Client: How does a binder grip a surface where small hydrophobic side chains lie among charged ones? My target is a DUF2087 domain-containing protein from Actinomycetota, possibly one domain of it, and my binder is a 91-residue minibinder.

Target: MDGLRGFVSDGRLLRLPARQSKRRVVLAHLALSFEPGRRFPEKEVDVVLRAWCAGGETDHVAVRRHLVDEGLLSRADGVYWRSGGWVDVLG

Starting design: QEEKAELRSYINRIHNLLSSENVKKFSEEELRIFLKWAIGQLKSEAKKVGGEFSEKVKKILKKIAEKLKDGTGSPKELAREFYEELKELIQ

Computed backbone of the complex, before any changes:
Amino acid sequence: MDGLRGFVSDGRLLRLPARQSKRRVVLAHLALSFEPGRRFPEKEVDVVLRAWCAGGETDHVAVRRHLVDEGLLSRADGVYWRSGGWVDVLG
Amino acid sequence: QEEKAELRSYINRIHNLLSSENVKKFSEEELRIFLKWAIGQLKSEAKKVGGEFSEKVKKILKKIAEKLKDGTGSPKELAREFYEELKELIQ
Repeated sequence: MDGLRGFVSDGRLLRLPARQSKRRVVLAHLALSFEPGRRFPEKEVDVVLRAWCAGGETDHVAVRRHLVDEGLLSRADGVYWRSGGWVDVLG
Repeated sequence: QEEKAELRSYINRIHNLLSSENVKKFSEEELRIFLKWAIGQLKSEAKKVGGEFSEKVKKILKKIAEKLKDGTGSPKELAREFYEELKELIQ
């Protein structure tokens, strides 16, 4: 299934799908840029997303917002990390 | 094998991002952030793969990371060097 065809090409985000289910697939692909278990300052997230959005139709700030809204990234106090990688306090 | 192909694909993505319009317009600070991110991502991916190809990748990453840390060359010069090194890997 080529869920990325038409939206991602040559390491660039061309546009985000309008339909949420397709959009989530594209956003999940972009989330791979952020290794689980690491924390990323907002400036680093924005630099990475700006590189992905180069020449495309989509503003990187909108992409960052979608990543958080879709639960792919979590944020607190200007720091981001991959969601769903939480391990309880017992480890 | 599949892991080597995935590493090569990731190298190609980073190579393409390094040539993007937005990366070319990054300030020196932004470019340093981008380069640190790219080195970290490729280092993580290379660790998943053994063999001669992976070791070539790690050598390139170490060289660029040391130059970035030592201030040898500007971030723009290092980004160009990184781009050329990655280009040779995927030819």

Consultant: It has to cover the greasy parts without stranding polar groups away from water. Every structure and outcome here is computed, with none measured in a lab. We compare each variant with the baseline, the best design so far.

Client: Leu17, in the binder's first helix, rests on the target's Ala51 and Trp52. Does L17D bring stronger predicted binding?

Consultant: No, predicted binding weakens sharply, and no reliable pose emerges. Aspartate probably pays heavily to shed its water against these nonpolar side chains. Leu17 stays.

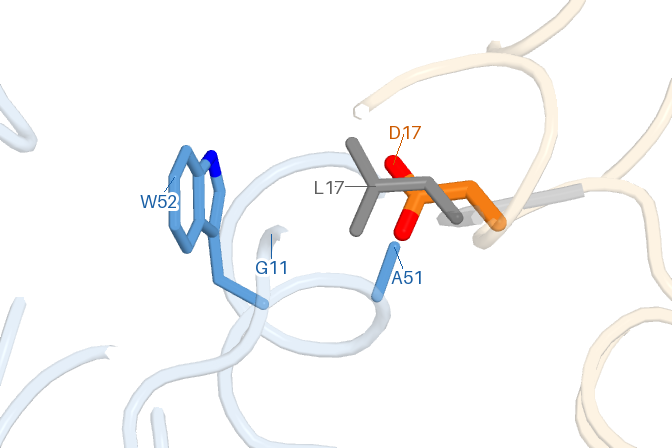
L17D laid onto the earlier pose near Gly11, Ala51 and Trp52, with the old side chain gray, the new one orange and target residues blue. The close-ups each come from a single predicted structure, whose polar contacts are dashed; the text goes by what most predictions agree on, which may be fewer bonds.

Client: Phe26, in a binder loop, lies against the target's Val47, Arg50 and Ala51. What's the verdict on F26V?

Consultant: Unfavorable: much weaker predicted binding, with no dependable placement on the target. Valine is hydrophobic too, but likely too short to span the surface the ring covers.

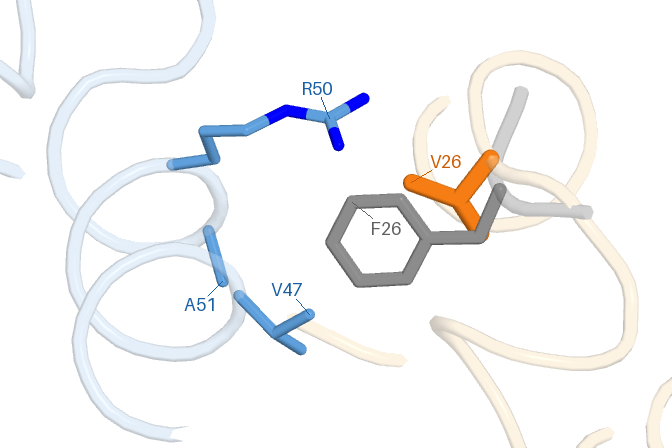
F26V laid onto the earlier pose beside the target's Val47, Arg50 and Ala51.

Client: Is F26Y, which adds a hydroxyl to that same ring, predicted to improve on the baseline?

Consultant: No, a step backward. The pose shifts and tyrosine only grazes the target's Val47. The binder's Tyr10 and Arg13 find new contacts around the target's Gly11, but its Asn16, Leu17 and Asn22 each lose one. The hydroxyl may not fit where phenylalanine sits.

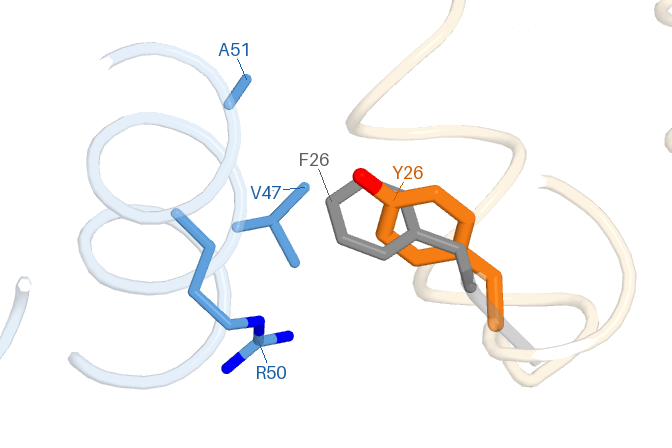
F26Y with the target's Val47, Arg50 and Ala51.

Client: Asn16, in the binder's first helix, touches Asp10 in a target loop. Should N16Q go into affinity maturation?

Consultant: Optional; predicted binding seems unaffected. The longer amide just brushes the target's Asp10 and Gly11, while the binder's Trp37 picks up the target's Phe40. Either amide apparently serves, and the baseline keeps Asn16.

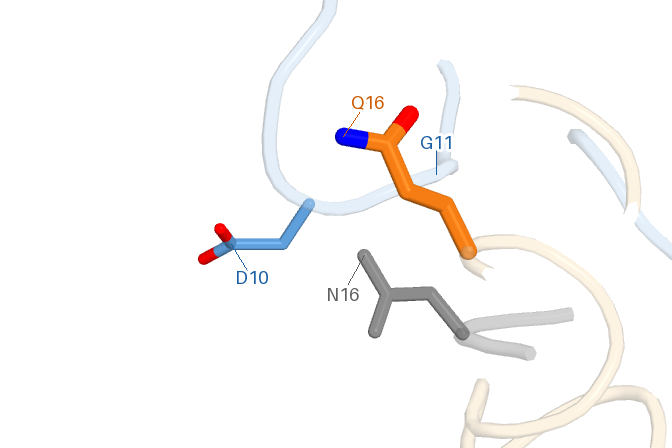
N16Q near the target's Asp10 and Gly11.

Client: Suppose F26S replaces the binder's ring over the target's Val47, Arg50 and Ala51. Would that be an upgrade?

Consultant: No, a large predicted downgrade, without a credible pose. Serine offers neither bulk nor a greasy face. Taken with valine and tyrosine, this suggests the spot needs a large, wholly nonpolar side chain.

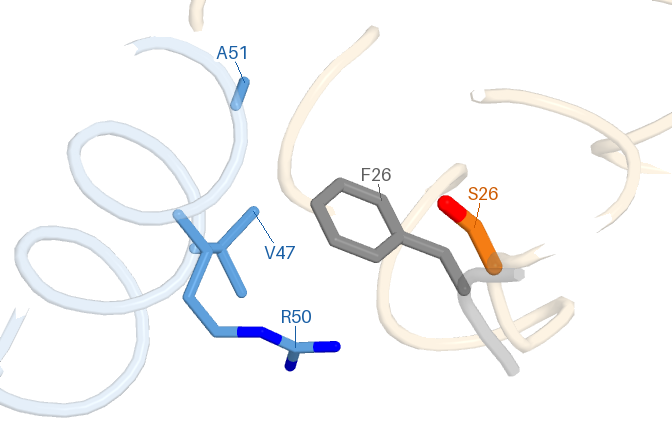
F26S laid onto the earlier pose by the target's Val47, Arg50 and Ala51.

Client: Asn22, in the binder's second helix, hydrogen-bonds to the backbone of the target's Arg50 and touches Ala54. Does N22A strengthen binding?

Consultant: Yes, stronger binding is predicted. Alanine sits against the target's Arg50, although the hydrogen bond goes and the binder's Val23 leaves the target's Ala51. That bond perhaps never repaid the cost of drying the amide, and alanine also suits a helix. N22A joins the baseline.

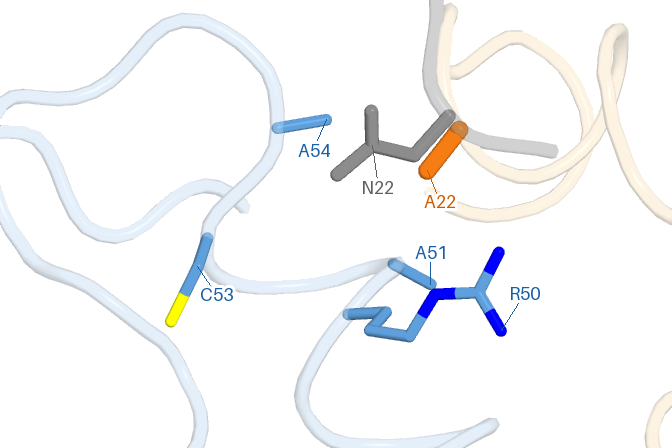
N22A beside the target's Arg50, Ala51 and Ala54.

Client: With the binder's Ala22 now against the target's Arg50, what's the verdict on A22V?

Consultant: Unfavorable: weaker predicted binding. Valine reaches the target's Ala54 as well as Arg50, but the binder's Trp37 loses the target's Glu44. The branched side chain may crowd the interface or suit the helix less well.

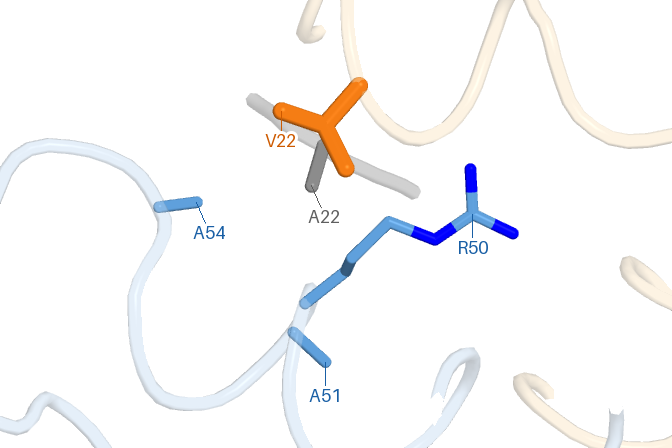
A22V with the target's Arg50, Ala51 and Ala54.

Client: Glu30, in the binder's third helix, leans on the target's Val47 and forms a salt bridge with Arg50. Is E30N predicted to be an improvement?

Consultant: No, a long step backward, leaving no trustworthy pose. Asparagine is shorter and neutral, so it likely gives up both the charge pairing and the reach across Val47.

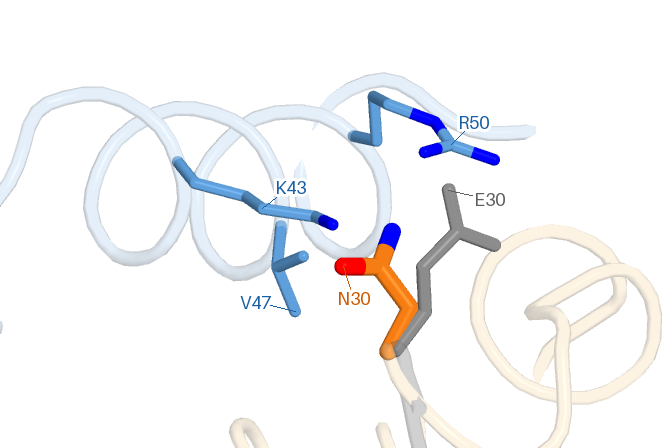
E30N laid onto the earlier pose near the target's Lys43, Val47 and Arg50.

Client: Its neighbor in the binder, Glu29, forms a salt bridge with the target's Lys43. Should E29L go into affinity maturation?

Consultant: No; it is predicted to undermine binding. Leucine scarcely meets Lys43, and the binder's Ala22 comes away from the target's Arg50. The lysine's charged tip presumably needs a polar partner.

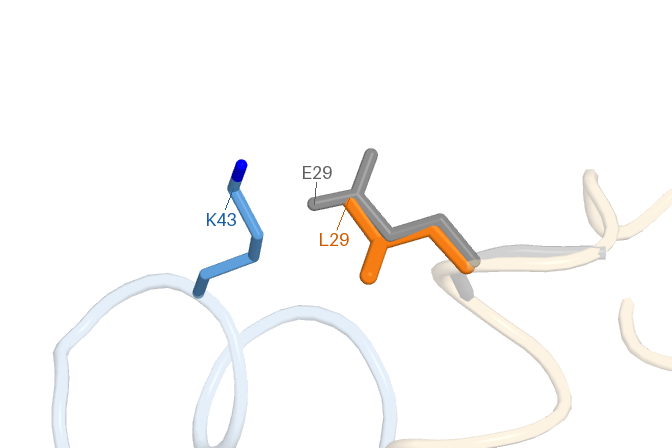
E29L beside the target's Lys43.

Client: Arg13, in the binder's first helix, lies on the target's Trp52. Would swapping in R13H be an upgrade?

Consultant: No, a predicted downgrade. Histidine touches the target's Gly11 and Trp52, but the binder's Leu17 loses Trp52 and its Ala22 loses the target's Arg50. A short, rigid ring may settle less easily here than a flexible chain.

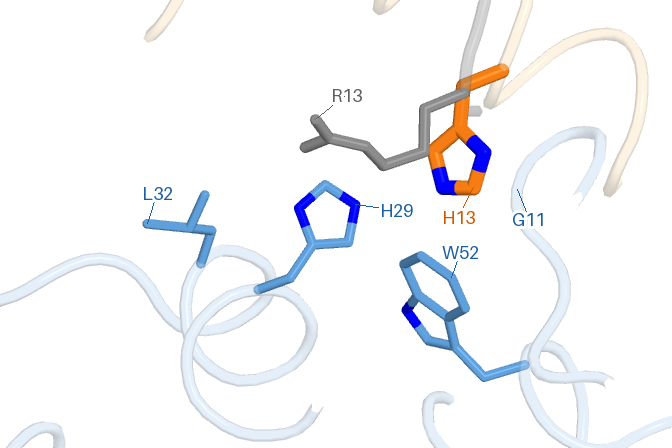
R13H with the target's Gly11, His29, Leu32 and Trp52.

Client: Ile33, in the binder's third helix, nestles against the target's Lys43, Glu44 and Val47. Does I33R make binding stronger?

Consultant: No, modelled binding weakens. Of those partners arginine keeps only Lys43, bringing two positive charges close, and the binder's Glu29 loses its salt bridge to that lysine. Repulsion and lost hydrophobic packing probably both contribute.

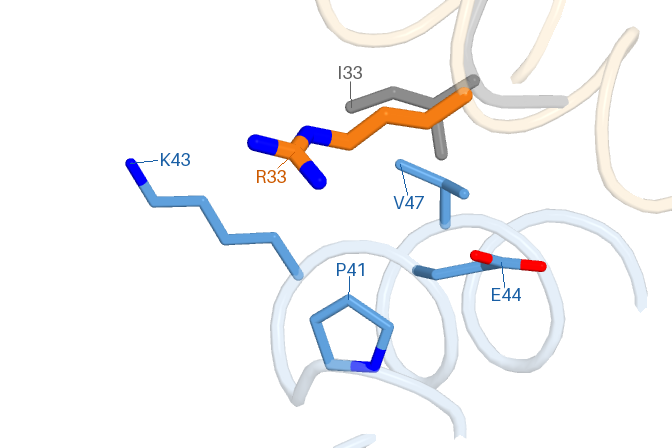
I33R among the target's Lys43, Glu44 and Val47.

Client: What's the verdict on A22W, putting a large ring where the binder's alanine meets the target's Arg50?

Consultant: Unfavorable: weaker predicted binding. Tryptophan covers the target's Arg50, Ala51 and Ala54, but the pose moves. The binder's Glu30 gains the target's Lys43, while its Leu17, Trp37 and Gln41 each lose an interaction. As with valine, local gains come with losses elsewhere, suggesting that this position prefers something small.

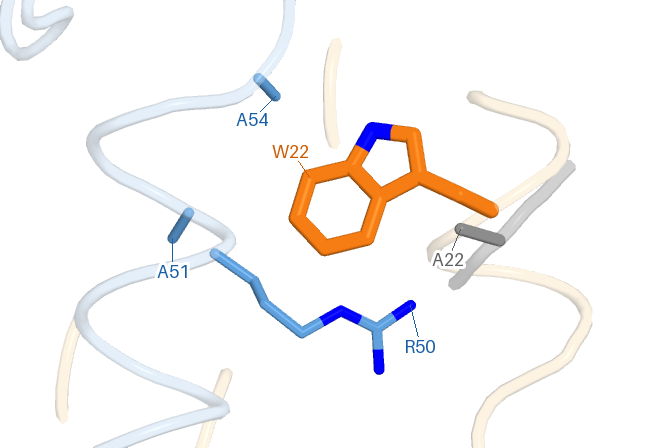
A22W near the target's Arg50, Ala51 and Ala54, with the old binder laid onto the new pose.

Client: Gln41, in the binder's third helix, hydrogen-bonds to the backbone of the target's Ser33. Is Q41L predicted to improve on the baseline?

Consultant: Yes, an improvement. Leucine rests against Ser33, though that hydrogen bond is lost, along with one from the binder's Ser44 to the target's Glu35. Exposed hydrogen bonds compete with water, so nonpolar cover may be worth more here. The baseline now carries N22A and Q41L.

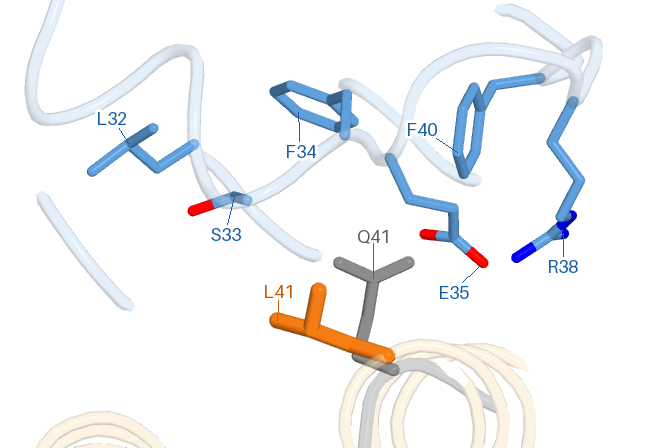
Q41L with the target's Leu32, Ser33, Glu35 and Phe40.

Client: The binder's Arg13 still lies on the target's Trp52. Should R13M go into affinity maturation?

Consultant: Yes; it is predicted to boost binding, and it joins the baseline. Methionine also lies on Trp52, so the contacts alone don't explain the gain. Plausibly it keeps the flexible reach that histidine lacks, without a charge to accommodate beside the ring.

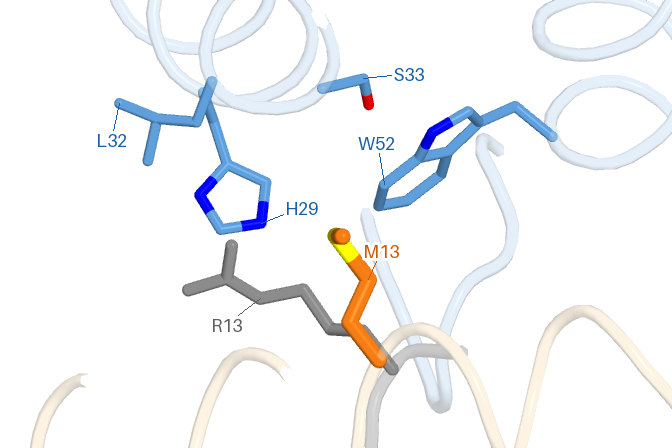
R13M with the target's His29, Leu32, Ser33 and Trp52.

Client: Suppose E29Q neutralizes the binder glutamate paired with the target's Lys43. Would that be an upgrade?

Consultant: No, the prediction is more of a wash. A hydrogen bond to Lys43 replaces the salt bridge. Given leucine's result, polarity seems to matter here more than charge. Glu29 stays.

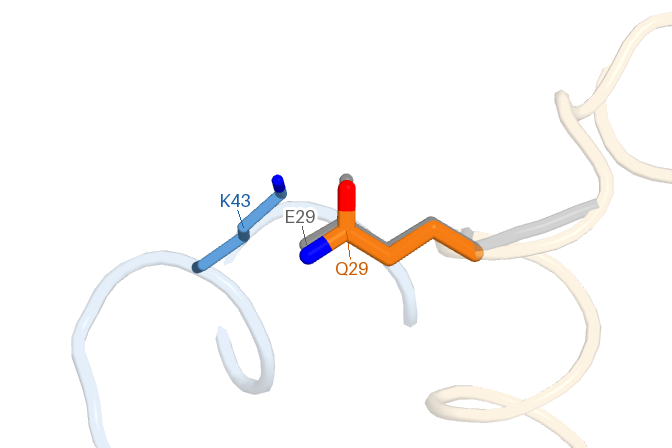
E29Q beside the target's Lys43.

Client: Gly40, in the binder's third helix, hardly reaches the target's Glu35. Does G40Q bring stronger binding?

Consultant: No; predicted binding roughly matches the baseline. Glutamine touches the target's Arg38, but this loop contact, perhaps too exposed, seems to add little. Gly40 stays.

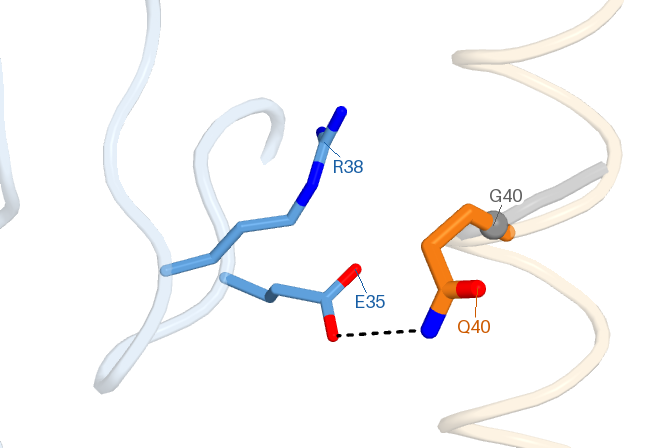
G40Q near the target's Glu35 and Arg38.

Client: Which design comes out best overall?

Consultant: The one carrying N22A, Q41L and R13M. It is predicted to bind far better than the starting design, with a confidently modelled interface.

Final design: QEEKAELRSYINMIHNLLSSEAVKKFSEEELRIFLKWAIGLLKSEAKKVGGEFSEKVKKILKKIAEKLKDGTGSPKELAREFYEELKELIQ

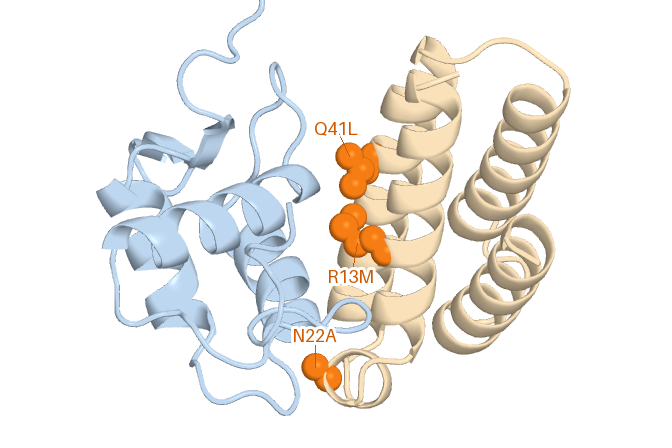
The final complex, with the target pale blue, the binder pale orange and side chains that differ from the start as orange spheres.

Client: What does this target want from a binder, then?

Consultant: The predictions favor hydrophobic cover over the target's Val47, Ala51 and Trp52. On the binder, that means phenylalanine at 26, leucine at 17, isoleucine at 33 and flexible, uncharged methionine at 13, with leucine at 41 over the target's Ser33. The binder's Phe34 and Trp37 extend this surface, though no variant tests them.

Beside that patch, they favor glutamate at binder position 30 for the target's Arg50, and glutamate or glutamine at 29 for the target's Lys43. Binder position 22 does best with alanine, while 16 and 40 tolerate glutamine without benefit.

They argue against an acid at binder position 17, a smaller or hydroxylated side chain at 26, a short amide at 30, histidine at 13, added bulk at 22, and either a purely greasy partner or a positive charge next to the target's Lys43.